The target is an HTH cro/C1-type domain-containing protein from Bacteroidota.

Target sequence: MSTNVIKKNKTKQIRLDICSQFSRVCNMDDIDLFKKNLGKRIAQLREERGLTQPNLGALINKDFQSISRIENGHVNASGYILKQIADALKVSMNDLFDFDSTID

Starting antibody, heavy chain (HC) and light chain (LC), each numbered sequentially from its first residue: VH: QVQLVQSGAEVQKPGASVKVSCKASGYNFRKLHINWVRQATGQGLEWMGWMYQKSGFAGYAQKFQGRVTLTRNTSISTAYMELTSLRSEDTAVYYCATAPFGGDGPGGMFDYWGQGTLVTVSS VL: DIQLTQSPSSLSASVGDSVTITCRASQGIINFLAWYQQRPGKVPEVLIYAASNLQSGVPSRFSGSGSGTDFTLTISSLQPEDVATYYCQKGMSTDSTFGQGTRLEIK

This is the structural model for those sequences.
């Protein structure tokens, strides 16, 4: 097995140990982590395409504050809003959800 | 504020390649979107492609897909455009240009332009 | 691919005239349109961004309007230094393009 697999397993073990001690925190961490990772992914794809938050908002008929809340992980955007974002960024829904919490 | 300085004029033969450089200063290079635009003598502006310098993510106009490659060297704040399989109709001035400086500008306009690089393709 | 078509391709007008150049997009682009001036022998310079916003340092005789598919650049009270070719541009980097240009001459 490669060194990367060993590191991945060790990180997973540390998370599991924390979860056994603080089960409520682990559940909130998973939801919060998902929203944060999705928001970061949207911001990344938007920035790569040279779009401002107001630009993306205009493309999907939303104000920039709505985009900001999604990108900062403060809201769980609806599937329809996420489809509009994917269409505006010219990516697939799979590309939109293609984030890895360990890359950051 | 942002300054884009391009490499000098080039003369090339048909079938050859050319690589034009664009050195940026006065702003964080990694935050720039650098676009490439060409203009043949007496003709209009033709968008070729762009790259986001932080990630290296690039897009190309369909006309140039397969012949143009954008690259960069972030350590020297320099973007590159390489055009291969040159033909006489590739004779043009090649520009690099950026989107609005300092943040989320509306519309993605090119407000800073390099001085242009004349590429002449002749036998 | 979105196409931008400018009208007219060229025009000739007198100092003091008001002229209008149009740009039509093949699909709606909201207000993501910029106007550029290229004087003979010079690099292009932006005049108008987001359809109607005047770039800093550009004389107020230049104005832009429109949204969706139909856009207009107006130059009021033409000056001799306005001899140039004018381009519209879809200003987003995800899919950018230029109109074919409008050549303005002073007669």
């Amino acid at each position: 097995m490669s060194t990367n697999v060993i590191k991945k397993n060790k990180t997973k073990q540390i998370r599991l140990d924390i979860c056994s001690q603080f089960s409520r925190v682990c559940n909130m961490d998973d939801i919060d982590l998902f929203k944060k990772n999705l928001g970061k992914r949207i911001a990344q794809l938007r920035e790569e395409r040279g779009l401002t938050q107001p630009n993306l908002g205009a493309l999907i008929n939303k104000d920039f504050q709505s985009i900001s809340r999604i990108e900062n992980g403060h809201v769980n955007a609806s599937g329809y809003i996420l489809k509009q974002i994917a269409d505006a960024l010219k990516v697939s829904m799979n590309d939109l959800f293609d984030f890895d919490s360990t890359i950051d | 504020q942002v300054q884009l300085v391009q490499s000098g004029a080039e003369v090339q033969k048909p079938g050859a390649s050319v690589k034009v450089s664009c050195k940026a200063s006065g702003y964080n290079f990694r935050k720039l979107h650098i676009n490439w635009v060409r203009q043949a003598t007496g003709q209009g502006l033709e968008w070729m492609g762009w790259m986001y310098q932080k990630s290296g993510f690039a897009g190309y106009a369909q006309k140039f897909q397969g012949r143009v490659t954008l690259t960069r060297n972030t350590s020297i704040s320099t973007a590159y455009m390489e055009l291969t399989s040159l033909r006489s109709e590739d004779t043009a001035v090649y520009y690099c240009a950026t989107a609005p400086f300092g943040g989320d500008g509306p519309g993605g306009m090119f407000d800073y332009w390099g001085q242009g690089t004349l590429v002449t393709v002749s036998s | 691919d979105i196409q931008l078509t400018q009208s007219p391709s060229s025009l000739s007008a007198s100092v003091g005239d008001s002229v209008t150049i149009t740009c039509r997009a093949s699909q709606g682009i909201i207000n993501f349109l910029a106007w550029y001036q290229q004087r003979p022998g010079k690099v292009p310079e932006v005049l108008i961004y987001a359809a109607s916003n005047l770039q800093s340092g550009v004389p107020s005789r230049f104005s832009g309007s429109g949204s969706g598919t139909d856009f207009t650049l107006t130059i009021s009270s033409l000056q001799p230094e306005d001899v140039a070719t004018y381009y519209c541009q879809k200003g987003m980097s995800t899919d950018s393009t230029f109109g074919q240009g409008t050549r303005l001459e002073i007669k």

Everything shown here, structures and binding outcomes alike, is estimated by computation from predicted interfaces, and none of it has been measured.

The first mutant carries two mutations in the second heavy-chain loop, CDR-H2: HC Y52I and HC F57I. In the parent sequence, HC Y52 lies against target E47 and E48, and HC F57 covers target E48 and R49. Computed binding goes down sharply, and the model no longer places either isoleucine reliably. A likely reason is the loss of two large aromatic side chains at once, though the pair can't tell us which matters more. The parent sequence stays.

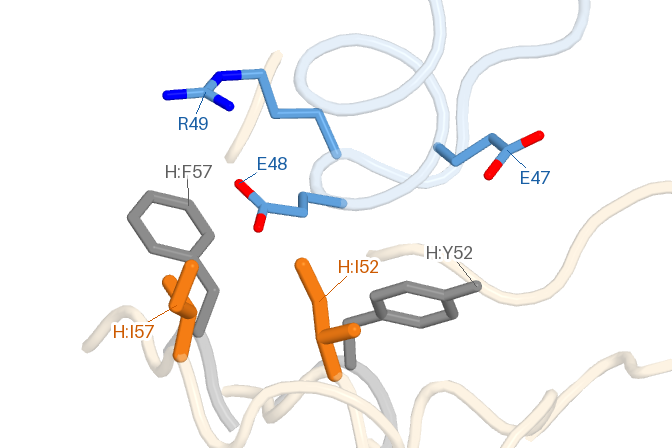
HC Y52I and HC F57I near target E47, E48 and R49, with the old side chains in gray, the new ones in orange and the target's residues in blue. Only one of the repeated predictions is pictured each time, with dashes for its possible hydrogen bonds; the text counts only contacts that most of the models share.

Next come HC G107A, in the long CDR-H3 loop, and LC I30M, in CDR-L1. HC G107 only grazes target N55, while LC I30 sits on target A58 and L59. Predicted binding is essentially unchanged. HC A107 now rests on target G50 and L51, and LC M30 keeps L59 but loses A58. Both light-chain side chains are nonpolar, which may be why the swap is tolerated. With no gain, neither mutation is kept.

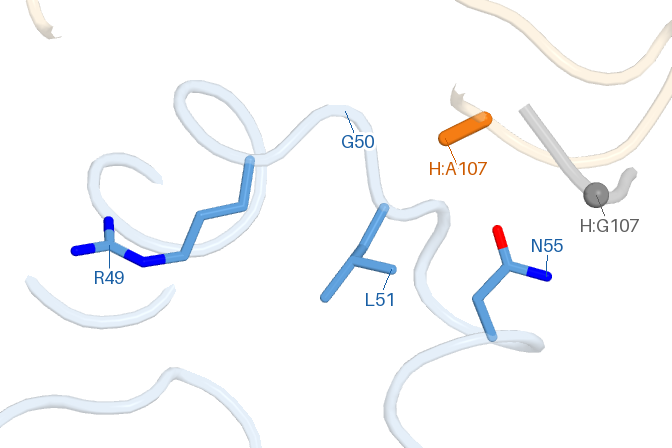
HC G107A near target R49, G50, L51 and N55.

Now HC D104L, in CDR-H3, is paired with LC D95E, in CDR-L3. HC D104 has only a glancing contact with target T52, whereas LC D95 forms a salt bridge with target K90. This mutant is predicted to bind more tightly, so both mutations enter the parent sequence. The contacts don't really explain it: HC L104 merely brushes target G50 and N55, and LC E95 loses its hold on K90. The side chain of LC S93 does pick up an H-bond to the backbone of target A88, a modest gain beside a lost salt bridge.

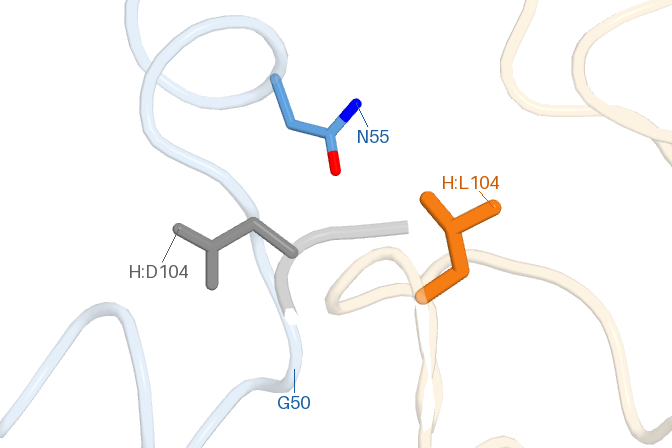
HC D104L near target G50 and N55.

Back in CDR-L1, the next mutant has LC I30V and LC F32E. In the parent sequence, LC I30 touches target L59, and LC F32 lies on target N55 and L59. Computed binding falls a long way, with no dependable placement for either new residue. Glutamate is charged where phenylalanine was greasy, a poor match for L59, so F32E is the natural suspect. That remains an inference, since valine changed alongside it.

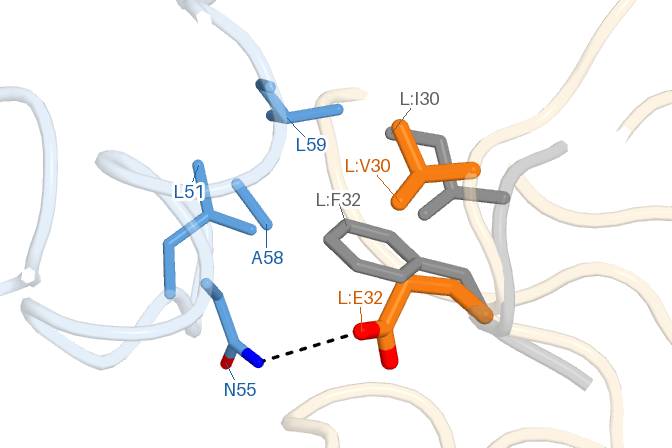
LC I30V and LC F32E near target L51, N55, A58 and L59.

LC F32 is also changed in this mutant, this time to leucine, as F32L, together with LC T94G in CDR-L3. LC F32 still covers target N55 and L59, and LC T94 sits against target R49 and K90. The pair is predicted to bind more weakly, and the model can't settle either residue on the target. Leucine stays nonpolar but gives up the aromatic ring, while glycine has no side chain to offer R49 or K90. Either loss could contribute, and the parent sequence stands.

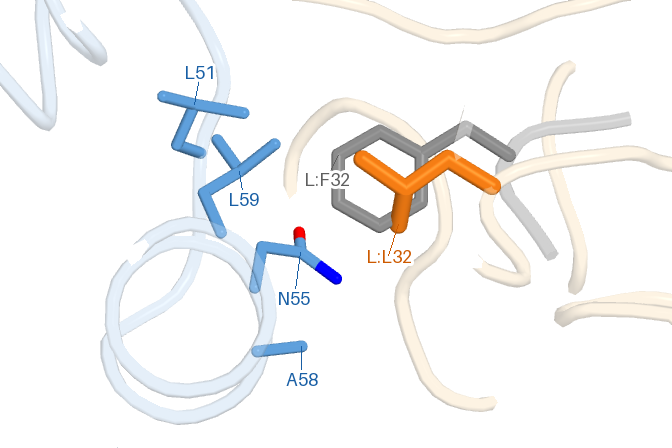
LC F32L near target L51, N55, A58 and L59.

We return to CDR-H3 for HC G102D and HC G103P. Both glycines make only light contacts, G102 with target T52 and N55, G103 with target G50, T52 and N55. Computed binding goes up, and both mutations are carried forward. The pose moves. HC P103 now shares a backbone-to-backbone H-bond with target Q53, HC G105 makes a backbone H-bond to target T52, and HC L104 reaches target Q53 and F64. In exchange, side-chain H-bonds from HC H33 to the E48 backbone and from LC S93 to the A88 backbone disappear. Leucine meeting F64, one nonpolar side chain against another, may be part of the gain.

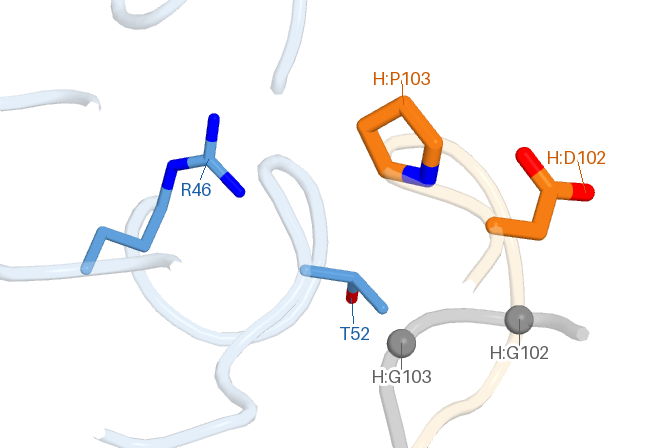
HC G102D and HC G103P near target R46 and T52.

The following mutant joins HC S55T, in CDR-H2, to LC S93R, in CDR-L3. HC S55 H-bonds to target E48 and rests on it, and the side chain of LC S93 H-bonds to the backbone of target R49. The mutant is predicted to bind more weakly. HC T55 holds on to E48, now through its backbone, but LC R93 finds no lasting contact. The pose shifts too: HC H33 trades the E47 backbone for that of R49, HC Y52 slides from E48 to R49 and G50, and HC F101 leaves E47. Arginine brings positive charge close to target R49, which is a plausible cost.

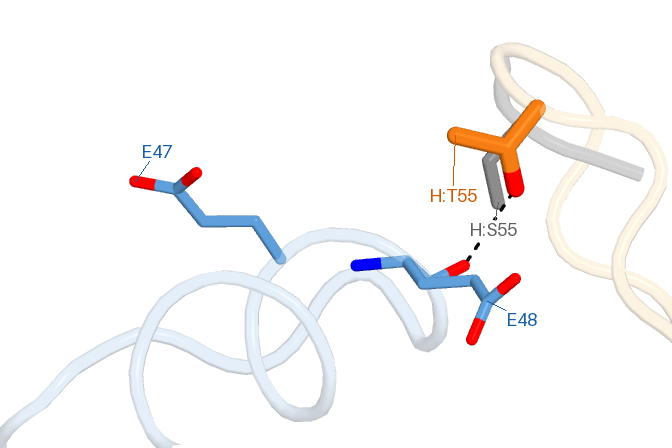
HC S55T near target E47 and E48.

HC Y52I returns here with a new partner, HC L104I. In the parent sequence, HC Y52 lies on target E48, and HC L104 on target Q53 and F64. The result is a large drop in computed binding, and neither isoleucine gets a trustworthy position. Isoleucine is about as greasy as leucine, so losing the tyrosine ring looks like the bigger change. Still, no mutant here separates the two, and the parent sequence doesn't move.

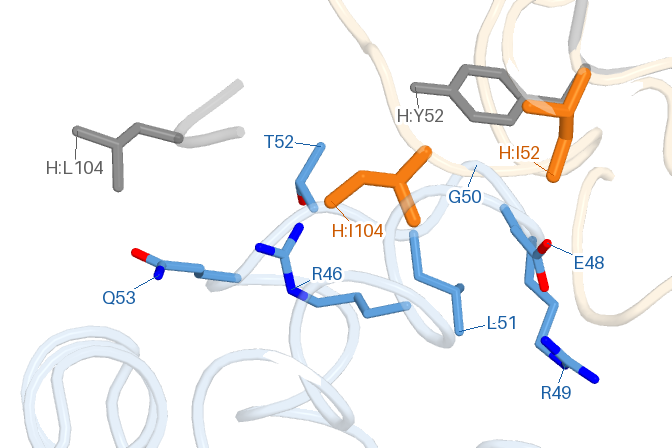
HC Y52I and HC L104I near target R46, E48, R49, G50, L51, T52 and Q53.

Here the mutations are HC F57H and LC M92W. HC F57 covers target E48 and R49, while LC M92, in CDR-L3, nestles against target L51 and L59. Predicted binding is far weaker, and the model loses confidence in where both residues go. Tryptophan is much bulkier than methionine and may not fit beside those leucines. Histidine is smaller and more polar than phenylalanine, so the fault could lie on either chain.

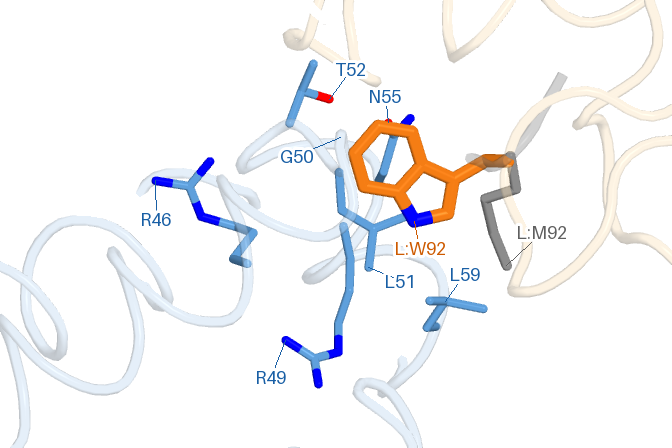
LC M92W near target R46, R49, G50, L51, T52, N55 and L59.

Two neighbors in CDR-H3 change next: HC L104F and HC G105E. HC L104 touches target Q53 and F64, and HC G105 makes a backbone H-bond to target T52. Computed binding goes down. HC F104 now sits on target P54, and the backbone H-bond from position 105 goes to N55 instead. Elsewhere, the HC H33 side chain swaps the backbones of E47 and G50 for that of R49, and HC Y52 moves from E48 to R49 and G50. Both new side chains are larger than the old, so crowding in this loop is a reasonable guess.

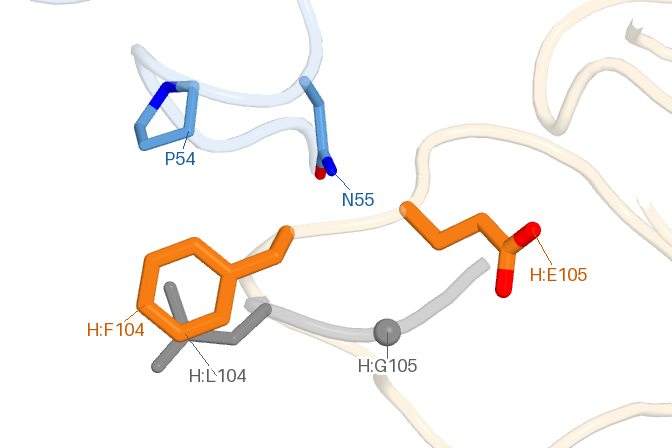
HC L104F and HC G105E near target P54 and N55.

CDR-H2 takes both mutations this time, HC S55W and HC F57R. HC S55 H-bonds to target E48 and rests on it, and HC F57 spans target E48 and R49. This mutant is predicted to bind much more weakly, with both replacements left unplaced. Arginine puts a positive charge near target R49, where like charges would repel. Tryptophan is also far larger than serine, so the blame can't be assigned.

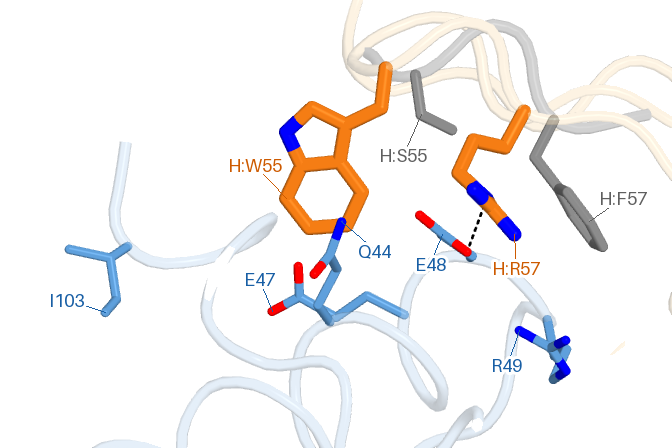
HC S55W and HC F57R near target Q44, E47, E48, R49 and I103.

Now CDR-L3 alone changes, with LC S93G and LC E95D. The LC S93 side chain H-bonds to the backbone of target R49, and LC E95 has no stable partner. Computed binding goes up, and both mutations join the parent sequence, which returns position 95 to aspartate. LC D95 packs against target K90 and forms a salt bridge with it, while LC G93 only skims target L51 and L59. HC H33 now H-bonds to the backbone of R49, not E47 or G50, and HC Y52 leaves E48 for R49 and G50. Opposite charges meeting at K90 probably help, but the earlier exchange of this aspartate for glutamate came with a gain too, so the bridge can't be the whole story.

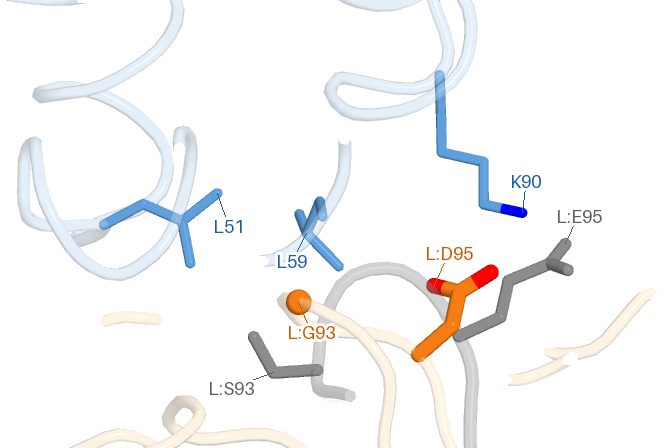
LC S93G and LC E95D near target L51, L59 and K90.

The next pair is HC L104D and LC T94L. After the last shift, HC L104 only brushes target N55, and LC T94 sits on target L51. The mutant is predicted to bind more weakly. HC D104 skims target P54 and N55, LC L94 spreads over R49 and L51, and LC F32 loses its contact with A58. Aspartate is charged yet meets no opposite charge here, which may count against it, although leucine 94 could equally be at fault.

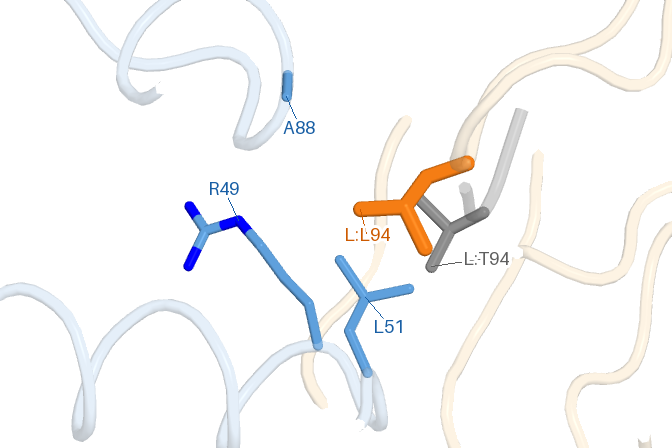
LC T94L near target R49, L51 and A88.

Glycines are replaced on both chains in this mutant, HC G105I and LC G91A. HC G105 grazes target N55, and LC G91 has no steady contact with the target. Computed binding drops steeply. HC I105 gains a backbone H-bond to target T52, LC A91 still touches nothing for long, and the pose slips back: HC H33 to the backbones of E47 and G50, HC Y52 to E48. The contacts alone don't account for so large a fall, though isoleucine's bulk in place of glycine is a possible cause.

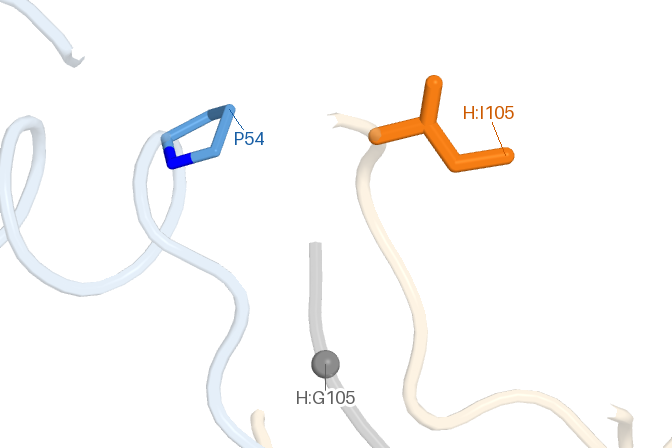
HC G105I near target P54.

LC T94L appears again, now beside HC F110L at the far end of CDR-H3. LC T94 rests on target L51, and HC F110 has no stable contact with the target. Predicted binding weakens. HC L110 is just as detached as the residue it replaced, whereas LC L94 now reaches target R49, L51, L89 and K90. More contact hasn't brought a better result. LC D95 no longer packs on K90, so the larger leucine may be crowding its neighbor.

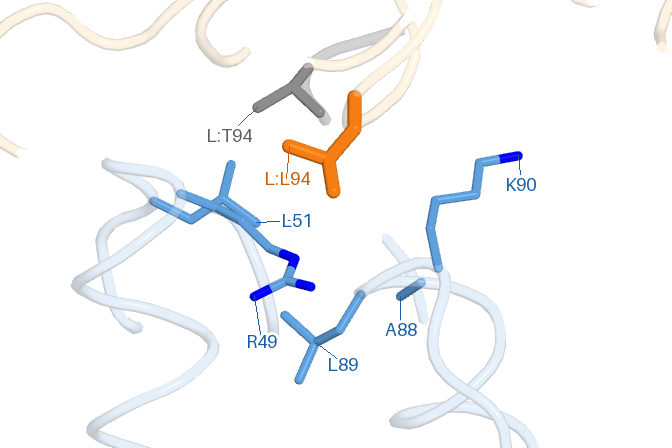
LC T94L near target R49, L51, A88, L89 and K90.

This mutant combines HC F57K with LC G93L. HC F57 covers target E48 and R49, and LC G93 lightly touches target L51 and L59. It is predicted to bind far more weakly. HC K57 keeps E48 but points its positive charge toward R49, and LC L93 lands on G50. HC W50 loses R49, HC Y52 goes back to E48, and HC H33 returns to the backbones of E47 and G50. Repulsion between lysine and R49 is the simplest explanation, with leucine 93 a possible accomplice.

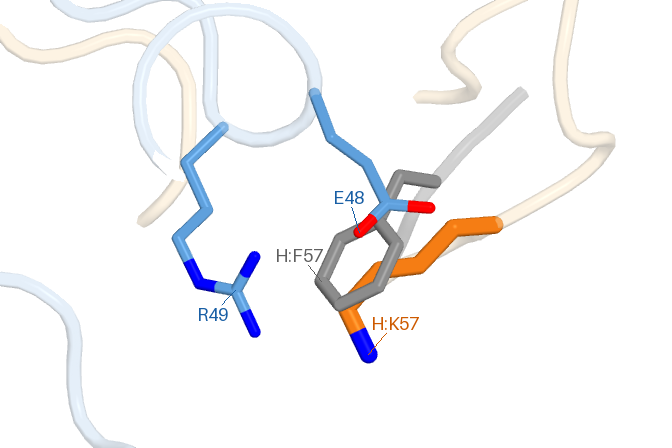
HC F57K near target E48 and R49.

HC Y52T and LC G93F come together next. HC Y52 lies on target R49 and G50, and LC G93 has its faint contact with target L51 and L59. Computed binding plunges, and neither new residue is placed with any confidence. Threonine is much smaller than tyrosine and has no ring, while phenylalanine is far bulkier than glycine. Either change could hurt, and the parent sequence remains in place.

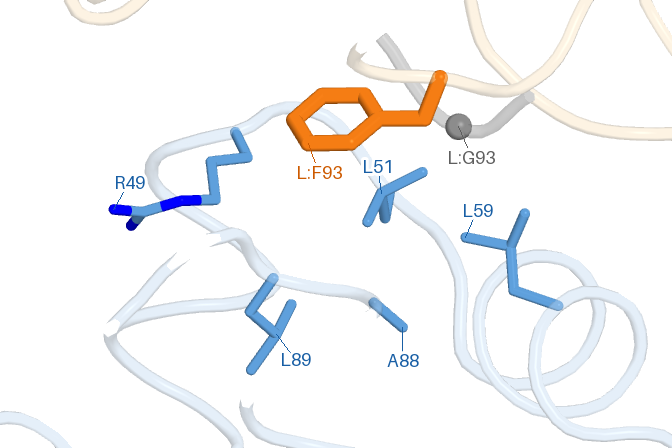
LC G93F near target R49, L51, L59, A88 and L89.

Then we have HC F57L with LC T94N. HC F57 covers target E48 and R49, and LC T94 touches target L51. This one is predicted to bind more weakly, even though LC N94 gains side-chain H-bonds to the backbones of E48 and R49, plus a backbone-to-backbone H-bond with R49. HC L57 keeps only E48. HC W50 and HC Y52 also come off R49, with Y52 back on E48, HC H33 turns to the E47 backbone, and HC F101 settles on E47. Leucine is smaller than phenylalanine and has no ring, which may explain the lost grip on R49.

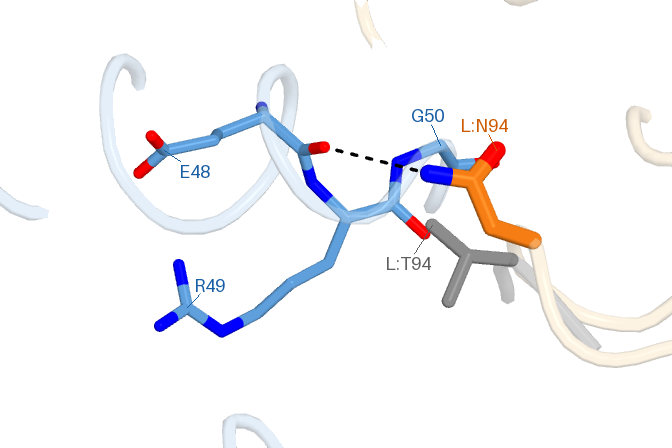
LC T94N near target E48, R49 and G50.

So the best design overall is the parent sequence that came out of LC S93G and LC E95D. Relative to the start, it carries HC G102D, HC G103P, HC D104L and LC S93G, and its computed binding is far stronger.

Final antibody, heavy and light chains: VH: QVQLVQSGAEVQKPGASVKVSCKASGYNFRKLHINWVRQATGQGLEWMGWMYQKSGFAGYAQKFQGRVTLTRNTSISTAYMELTSLRSEDTAVYYCATAPFDPLGPGGMFDYWGQGTLVTVSS VL: DIQLTQSPSSLSASVGDSVTITCRASQGIINFLAWYQQRPGKVPEVLIYAASNLQSGVPSRFSGSGSGTDFTLTISSLQPEDVATYYCQKGMGTDSTFGQGTRLEIK

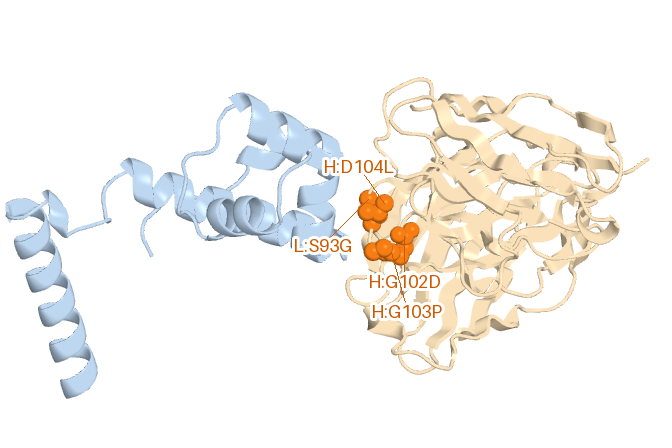
The whole final complex, with the target in pale blue, the binder in pale orange and the side chains that differ from the start as orange spheres.

What does this target want from a binder? The predictions favor aromatic side chains on CDR-H2, with HC W50, Y52 and F57 gathered around target R49. Every replacement tried at 52 or 57 weakens computed binding, always with a partner mutation, and positive charge at 57 looks especially unwise. Between them, a small HC S55 suits target E48. HC H33 contributes side-chain H-bonds to the target's backbone.

On the light chain, the predictions favor a nonpolar, aromatic F32 over target A58 and L59, and M92 against L59. Position 93 seems best kept small, since arginine, leucine and phenylalanine all appear in weaker mutants. Threonine at 94 outlasts glycine, leucine and asparagine, a reminder that added contacts don't guarantee tighter predicted binding. An acid at 95 can pair with target K90, though its exact worth is unsettled.

In CDR-H3, D102, P103 and L104 arrive with gains, but their final contacts are too slight to say why. Glycine at 105 looks safer than glutamate or isoleucine. Because the mutations came in pairs, these are leanings rather than rules.